The target is a DUF1659 domain-containing protein from Clostridium.

Target sequence: MAVTKDTYSTNLVLELDLGVDEKGKQKRKNKSLFKLDVLATDEDVYAIGEAASKVLEHSMISISRINKNLLLGE

Starting minibinder: SEESFEEIFKKMLKAYKKTSKDEKKAEEVKEMYEVAKKVLKDKKSDAAVLAAAIYYIGNIEDLLKEIKKKEREEVKKAVEEFLKKI

The two are predicted to dock like this:
């Protein structure tokens, strides 16, 4: 019998540009903005993230979708 | 530069309705946007109106400090006015 996967959480995460630190190194942070339906398409998740990026203090570097999965053995 | 903030909101709302099982929250997001337009009308800050809708979607406490500093008080005002109605 195989192991199955149950995705139970989807979070939209933006990677944000915080500028450079005192040593001249690029600073970044990941910000989880929303928990969304696990069945959401990547296109719709991206559209929401892109809209949010327009109103944030820091510029967006990337949009990510992070899923949490339960692994089930039978 | 290409899309107005209202067009951005419409696309975002359409995607949010498909990604949320909470139909009531999706309708509230639309109402929040409309309240923000009214409350912030004399500021003519379309960015603040979109920010208020985004702020309402997320965890309000956590997201306010990520929004552009100059818009935060207007966003907070609009959300507070909306919350009085629900």
């Amino acid at each position: 019998m195989a192991v199955t996967k149950d995705t139970y959480s989807t979070n939209l995460v933006l990677e944000l540009d915080l500028g450079v630190d005192e040593k001249g190194k690029q600073k970044r942070k990941n910000k989880s903005l929303f928990k969304l339906d696990v069945l959401a398409t990547d296109e719709d998740v991206y559209a929401i993230g892109e809209a949010a990026s327009k109103v944030l203090e820091h510029s967006m570097i990337s949009i990510s979708r992070i899923n949490k999965n339960l692994l089930l053995g039978e | 530069s290409e899309e107005s903030f209202e067009e951005i909101f419409k696309k975002m709302l359409k995607a949010y309705k498909k990604t949320s099982k909470d139909e009531k929250k999706a309708e509230e997001v639309k109402e929040m946007y409309e309240v923000a337009k009214k409350v912030l009308k004399d500021k003519k800050s379309d960015a603040a109106v979109l920010a208020a809708a985004i702020y309402y979607i997320g965890n309000i406490e956590d997201l306010l400090k990520e929004i552009k500093k100059k818009e935060r008080e207007e966003v907070k005002k609009a959300v507070e006015e909306f919350l009085k109605k629900i």

Every structure and outcome here is a computed prediction, not a laboratory measurement.

Q: Is T19A predicted to favour binding or disfavour it?

A: It favours predicted binding strongly, and this candidate becomes the running best. Thr19, in the binder's first helix, rests against target Leu36, Ala40, Asp44 and Ile48. Alanine keeps only the Leu36 contact and the backbone hydrogen bond with target Asp37. Fewer contacts can make a better fit: a small residue that readily forms helices probably sits here more comfortably than branched threonine.

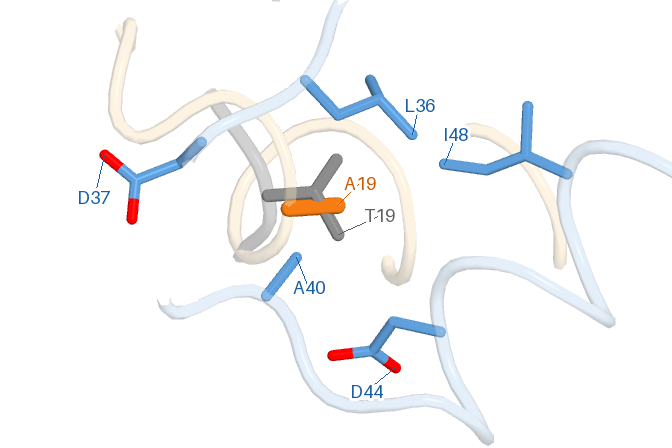
T19A beside target Leu36, Asp37, Ala40, Asp44 and Ile48, with the old side chain gray, the new one orange and target residues blue. Each close-up shows one of several predicted models, with close polar atoms joined by dashes; the text follows the consensus of the predictions, so the two can differ.

Q: Should A19V be considered a predicted gain-of-binding variant?

A: No, it loses a great deal of predicted binding, so binder Ala19 stays. Valine meets target Ala40 and Asp44 instead of Leu36, and the backbone hydrogen bond with target Asp37 disappears. Binder Tyr16 also leaves target Leu36, while binder Ile8 reaches target Lys54. Valine branches near the backbone as threonine does, and that bulk may displace the helix.

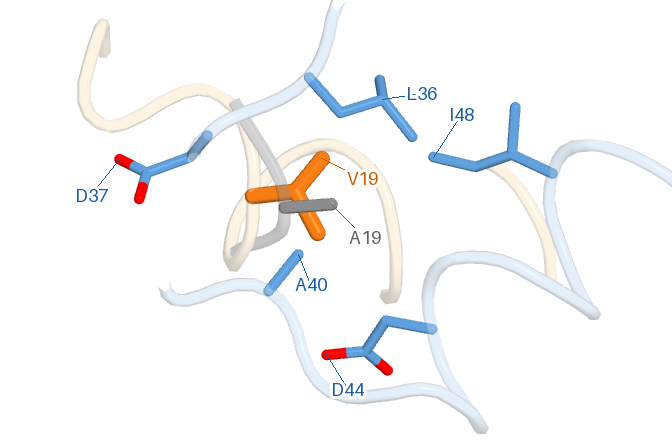
A19V beside target Leu36, Asp37, Ala40, Asp44 and Ile48.

Q: Would you estimate that K18E/I57V/I67P improves, impairs or maintains binding?

A: It likely impairs modelled binding severely. In the running best, binder Lys18 forms a salt bridge with target Asp44, binder Ile57 lies against target Phe34, and binder Ile67 skims target Val55 to Glu57. The candidate cannot be placed reliably. Charge repulsion, reduced packing and a loop constrained by proline are all possible causes.

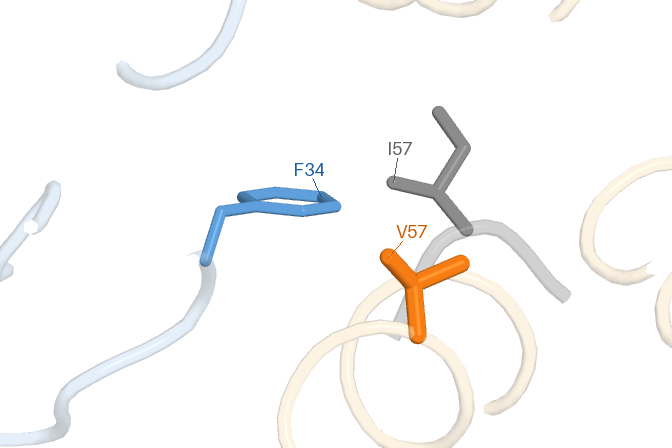
I57V beside target Phe34.

Q: Suppose someone swaps in A47V/L50D/I54L. Is that an upgrade for predicted binding?

A: No, a large predicted downgrade. In the binder's third helix, Val47 makes firmer contact with target Val55, and Leu54 retains target Phe34, Ala52 and Val55. Binder Asp50, however, hardly reaches the Val55 that leucine covers. A charge beside this nonpolar patch is a plausible cost, though it is not tested alone.

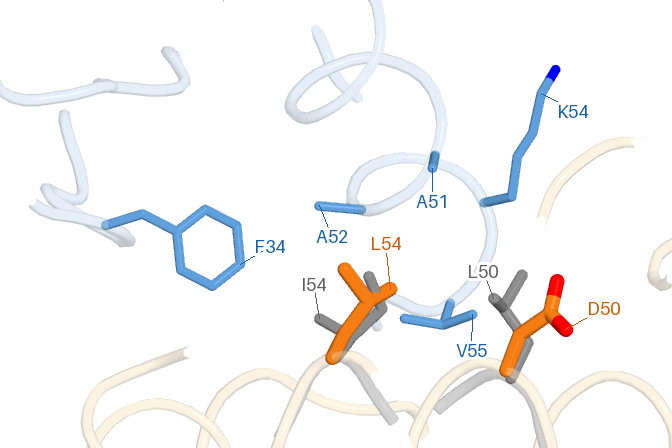
I54L and L50D with target Phe34, Ala52, Lys54 and Val55.

Q: Does M12V/A15Y/I67L favour or disfavour binding in the model?

A: It heavily disfavours modelled binding, and no dependable arrangement emerges. In the running best's first helix, Met12 meets target Ala51, and Ala15 nestles against target Asp44 and Ile48. Tyrosine may be too large for that space and valine too short to replace methionine. The change at the binder's lightly engaged loop position 67 could also contribute.

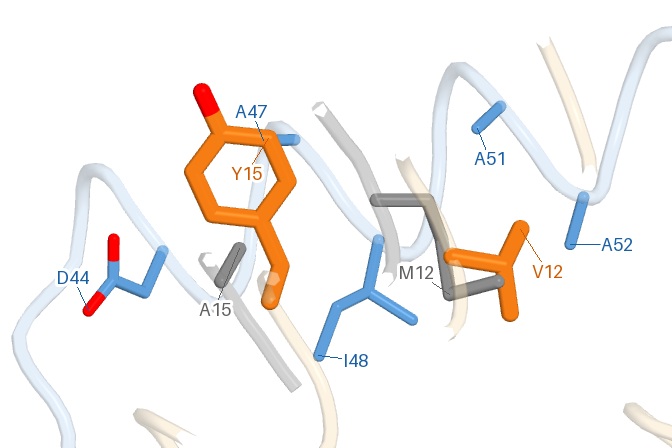
A15Y and M12V facing target Asp44, Ile48 and Ala51.

Q: Does A51S/L63N/K68R count as a predicted gain of binding?

A: No, the prediction is neutral, and the running best stands. Binder Ser51 keeps alanine's contact with target Val55, and binder position 63 stays at the fringe of target Leu33 and Phe34. Binder Arg68 still touches Val55, but gives up lysine's backbone hydrogen bond there and its contact with target Leu56. A new hydrogen bond to the backbone of target Lys54 may compensate.

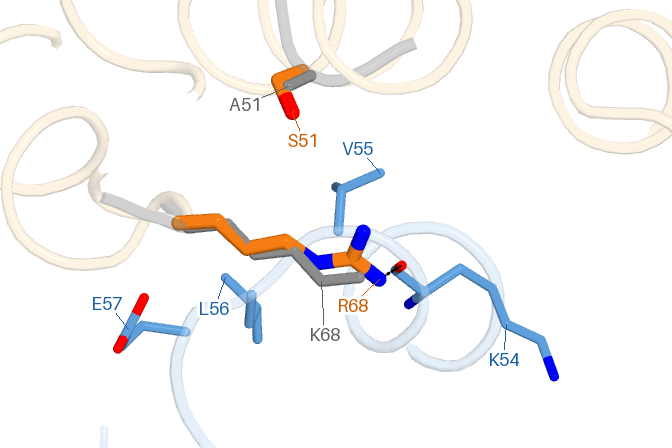
K68R and A51S near target Lys54, Val55, Leu56 and Glu57.

Q: Is K21G/G58S/E71Y expected to improve, impair or maintain binding?

A: It is expected to maintain binding, and is not carried forward. Binder Gly21 largely gives up lysine's contact with target Asp37, and binder Ala19 slips off target Leu36. Meanwhile binder Ser58 settles against target Phe34, and binder Tyr71 just grazes target Val55. These changes may offset one another or simply matter little.

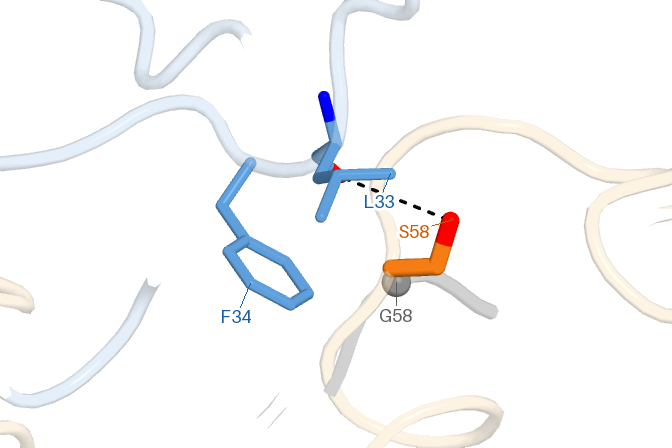
G58S beside target Leu33 and Phe34.

Q: Suppose F5K/L50M/A51M goes in. Would predicted binding get an upgrade?

A: No, the prediction is a steep downgrade, with no trustworthy placement. Binder Leu50 and Ala51 both press on target Val55 in the running best, while binder Phe5 only brushes target Lys54. The methionines could crowd Val55, and losing phenylalanine could weaken the binder's own fold, but the effects cannot be separated.

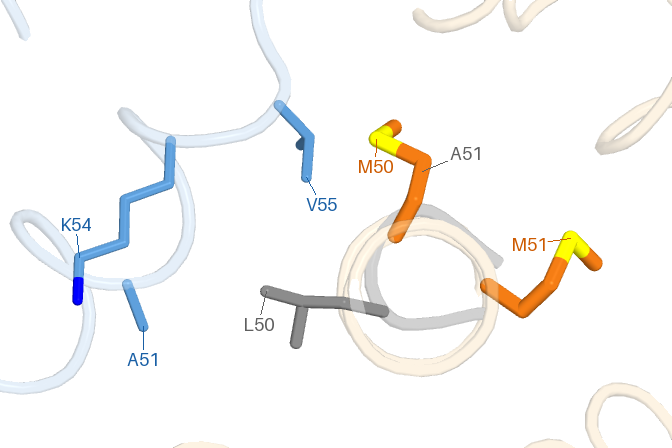
L50M and A51M near target Ala51, Lys54 and Val55.

Q: Is Y16F/A19K/K68S computed to favour binding or disfavour it?

A: It is computed to disfavour binding sharply, leaving the new contacts uncertain. Beforehand, binder Tyr16 covers target Leu36 and Ile48, binder Ala19 adjoins Leu36, and binder Lys68 lies along target Val55 and Leu56. A long lysine would conflict with the apparent preference for a small residue at 19, although the other substitutions may share the blame.

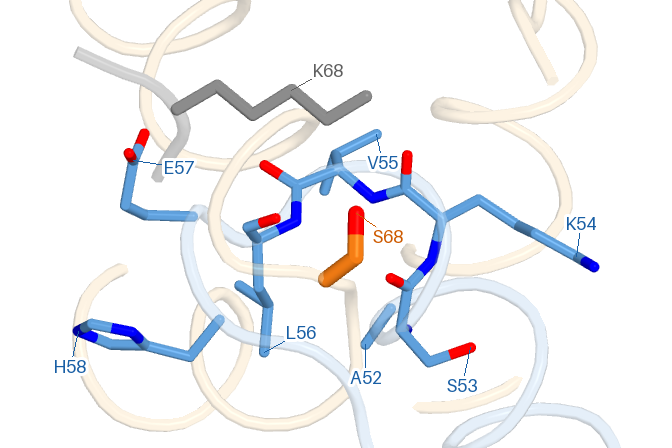
K68S, laid onto the earlier design's pose, near target Lys54, Val55, Leu56 and Glu57.

Q: Should G58S alone be considered a predicted gain-of-binding variant?

A: No, predicted binding is about the same, so glycine stays. Serine turns a glancing approach from the binder's third helix to target Phe34 into steady contact, and binder Lys21 gains a salt bridge with target Asp37. There seems to be room for a side chain here, with little reward for filling it.

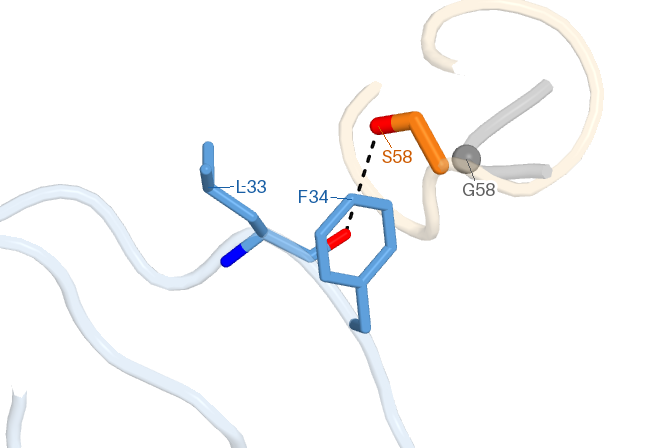
G58S with target Leu33 and Phe34.

Q: What is the estimate for F5K/A51Q/I57F: improved, impaired or maintained binding?

A: Greatly impaired, by prediction, and the complex has no well-defined arrangement. Binder Ala51 and Ile57 originally touch target Val55 and Phe34 respectively, and larger replacements may overfill those spaces. This is also another poor candidate containing F5K, so the binder's Phe5 may matter despite its faint contact with target Lys54.

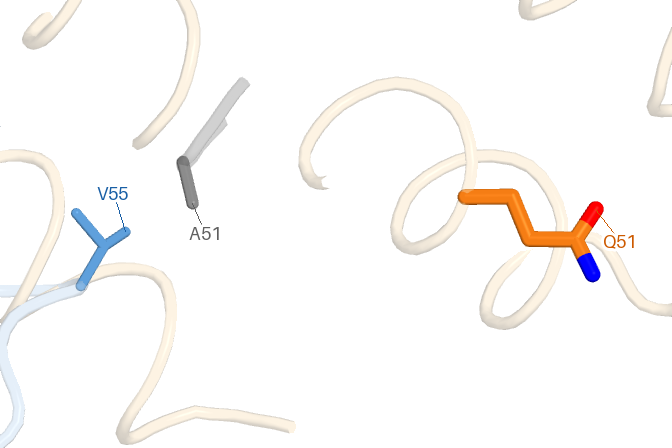
A51Q, laid onto the earlier design's pose, beside target Val55.

Q: Suppose someone introduces A19M/S20Y/I67N. Is that an upgrade for modelled binding?

A: No, a major downgrade in the model, which cannot settle where the binder sits. Binder Ser20 and Ile67 have only marginal target contacts in the running best, whereas binder Ala19 sits against target Leu36 and bonds to the backbone of target Asp37. Methionine may obstruct that close approach, but its effect is not isolated.

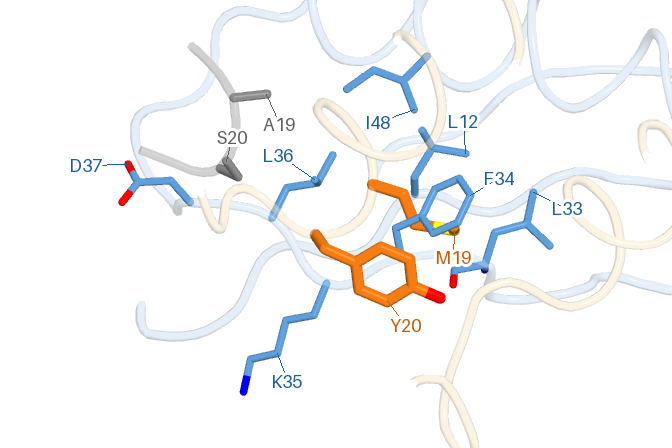
A19M and S20Y, laid onto the earlier design's pose, near target Phe34, Leu36, Asp37 and Ile48.

Q: Does V35E/I57A/D62E favour or disfavour predicted binding?

A: It disfavours predicted binding. Binder Glu62 preserves aspartate's salt bridge with target Lys31, but binder Ala57 scarcely reaches target Phe34. Elsewhere, binder Ala15 loses target Ile48, while binder Leu63 gains target Leu33 and binder Glu66 pairs with Lys31. Position 35, in the binder's second helix, has no lasting target contact either way. These mixed changes point to no single cause.

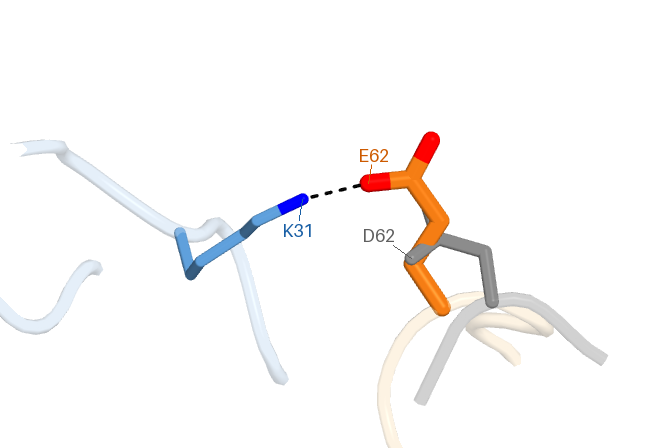
D62E beside target Lys31.

Q: Is E66K a gain-of-binding variant in the predictions?

A: No, it brings a large loss of predicted binding. Glu66, in the binder's fourth helix, forms a salt bridge with target Lys29, leans on target Lys31 and shares a backbone hydrogen bond with target Glu57. Lysine instead lies against target Val55, Leu56 and Glu57, and binder Ile54 and Lys68 lose their hold on Val55. Repulsion from the target's lysines probably drives the rearrangement.

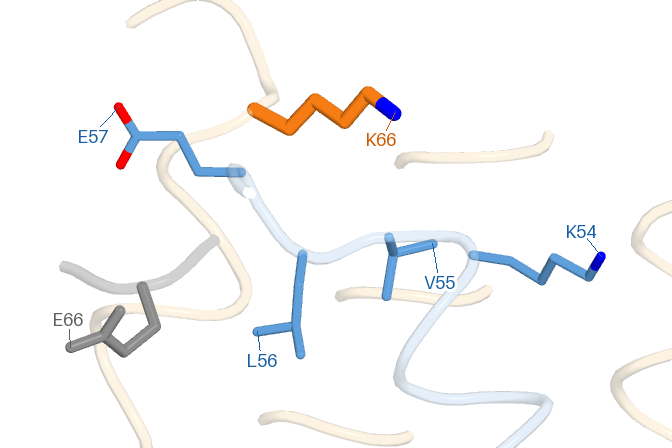
E66K, with the old binder laid onto the new pose, near target Val55, Leu56 and Glu57.

Q: Would you expect Y16F/K18R/A19V to improve, impair or maintain binding?

A: It likely impairs computed binding by a wide margin. Binder Arg18 keeps the salt bridge with target Asp44, but binder Phe16 loses target Leu36 and most of its contact with target Ile48. Binder Val19 again trades Leu36 and the backbone bond with target Asp37 for target Ala40 and Asp44. Since A19V alone does great harm, it could account for this result.

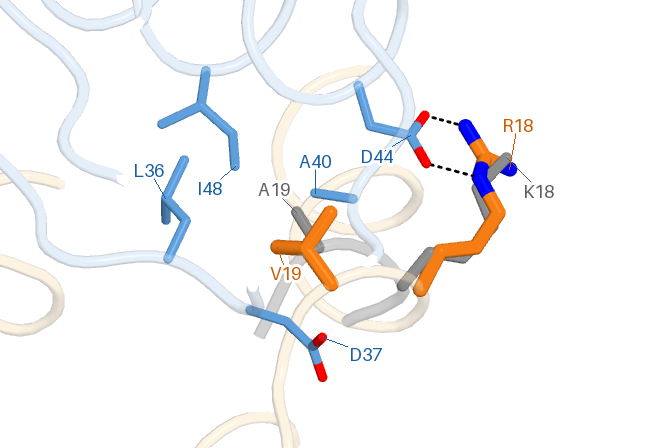
A19V and K18R with target Leu36, Asp37, Ala40, Asp44 and Ile48.

Q: Suppose someone swaps in A47E/I57A/I60D. Would that be a predicted upgrade?

A: Yes, a predicted upgrade, and it becomes the running best. Binder Glu47 lightly approaches target Lys54 as well as Val55, and binder Asp60 brings a previously uninvolved loop position near target Lys31 and Ser32. Binder Ala57 retains target Phe34 this time, while binder Asp62 loses its salt bridge with Lys31. Added negative charge near the target's lysines may help, but no substitution can be credited alone.

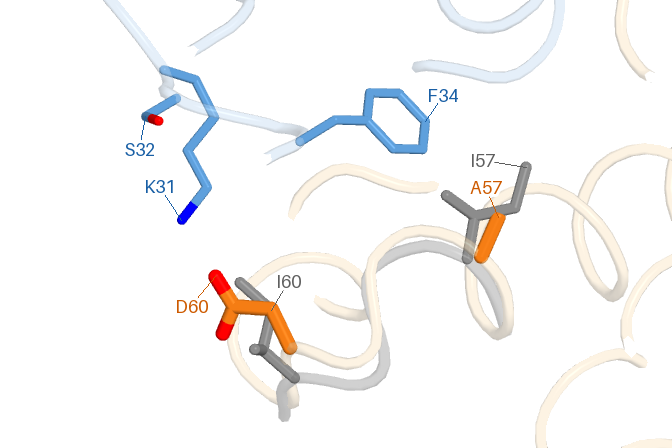
I57A and I60D near target Lys31, Ser32 and Phe34.

Q: Is G58P predicted to favour binding or disfavour it?

A: Neither, it seems from the prediction, so the running best is unchanged. Binder Pro58 rests on target Phe34, which glycine only skims, and binder Tyr16 also reaches that ring. As with serine, extra contact from this position brings no evident benefit.

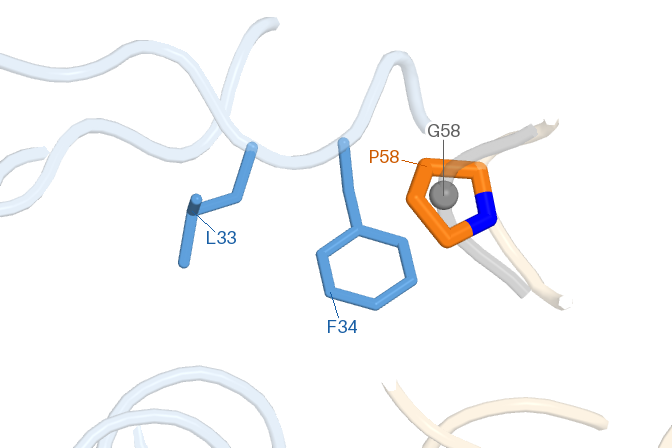
G58P beside target Leu33 and Phe34.

Q: Should I8E/Y16L/I54L be considered a predicted gain-of-binding variant?

A: No, it loses predicted binding. Binder Glu8 keeps contact with target Ala51, adds a hydrogen bond to its backbone and touches target Lys54, but sits near the like charge of target Glu50. Binder Leu16 holds target Ile48 without reaching Leu36, and binder Leu54 exchanges target Val55 for Phe34. Repulsion and lost packing may together outweigh the additions.

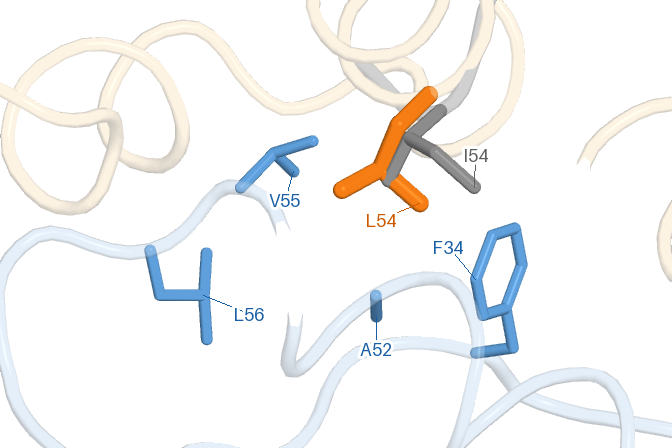
I54L among target Phe34, Ala52, Val55 and Leu56.

Q: Which candidate ranks best overall?

A: The one carrying T19A/A47E/I57A/I60D, which has a confidently modelled interface and is predicted to bind far better than the start.

Its sequence: SEESFEEIFKKMLKAYKKASKDEKKAEEVKEMYEVAKKVLKDKKSDEAVLAAAIYYAGNDEDLLKEIKKKEREEVKKAVEEFLKKI

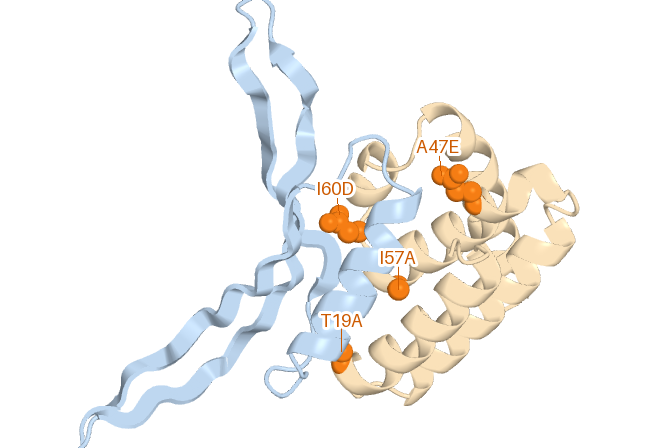
The whole final complex, with the target pale blue, the binder pale orange and side chains that differ from the start as orange spheres.

Q: What does this target want from a binder?

A: The predictions favour a close-fitting, mostly nonpolar first helix, with binder Ile8, Met12, Ala15 and Tyr16 along target Ala51, Ile48 and Leu36, and a positive residue at binder position 18 facing target Asp44. The clearest preference is alanine at binder position 19, whose backbone bonds with target Asp37. Threonine and valine fare much worse there, as do combinations containing longer residues.

In the third helix, they favour binder Leu50, Ile54 and a small residue at 51 around target Val55. Alanine at binder position 57 can suffice against target Phe34 when accompanied by acidic residues at 47 and 60, and position 58 accepts glycine, serine or proline. Binder Glu66 suits target Lys29 and Lys31, and joins binder Lys68 and Lys69 in backbone hydrogen bonding to target Val55 and Glu57.

Above all, the predictions argue against bulk at binder position 19 and positive charge at 66. More tentatively, because the evidence comes from combined substitutions, they argue against large side chains at binder positions 15 and 51 and acidic ones at 8, 18 and 50.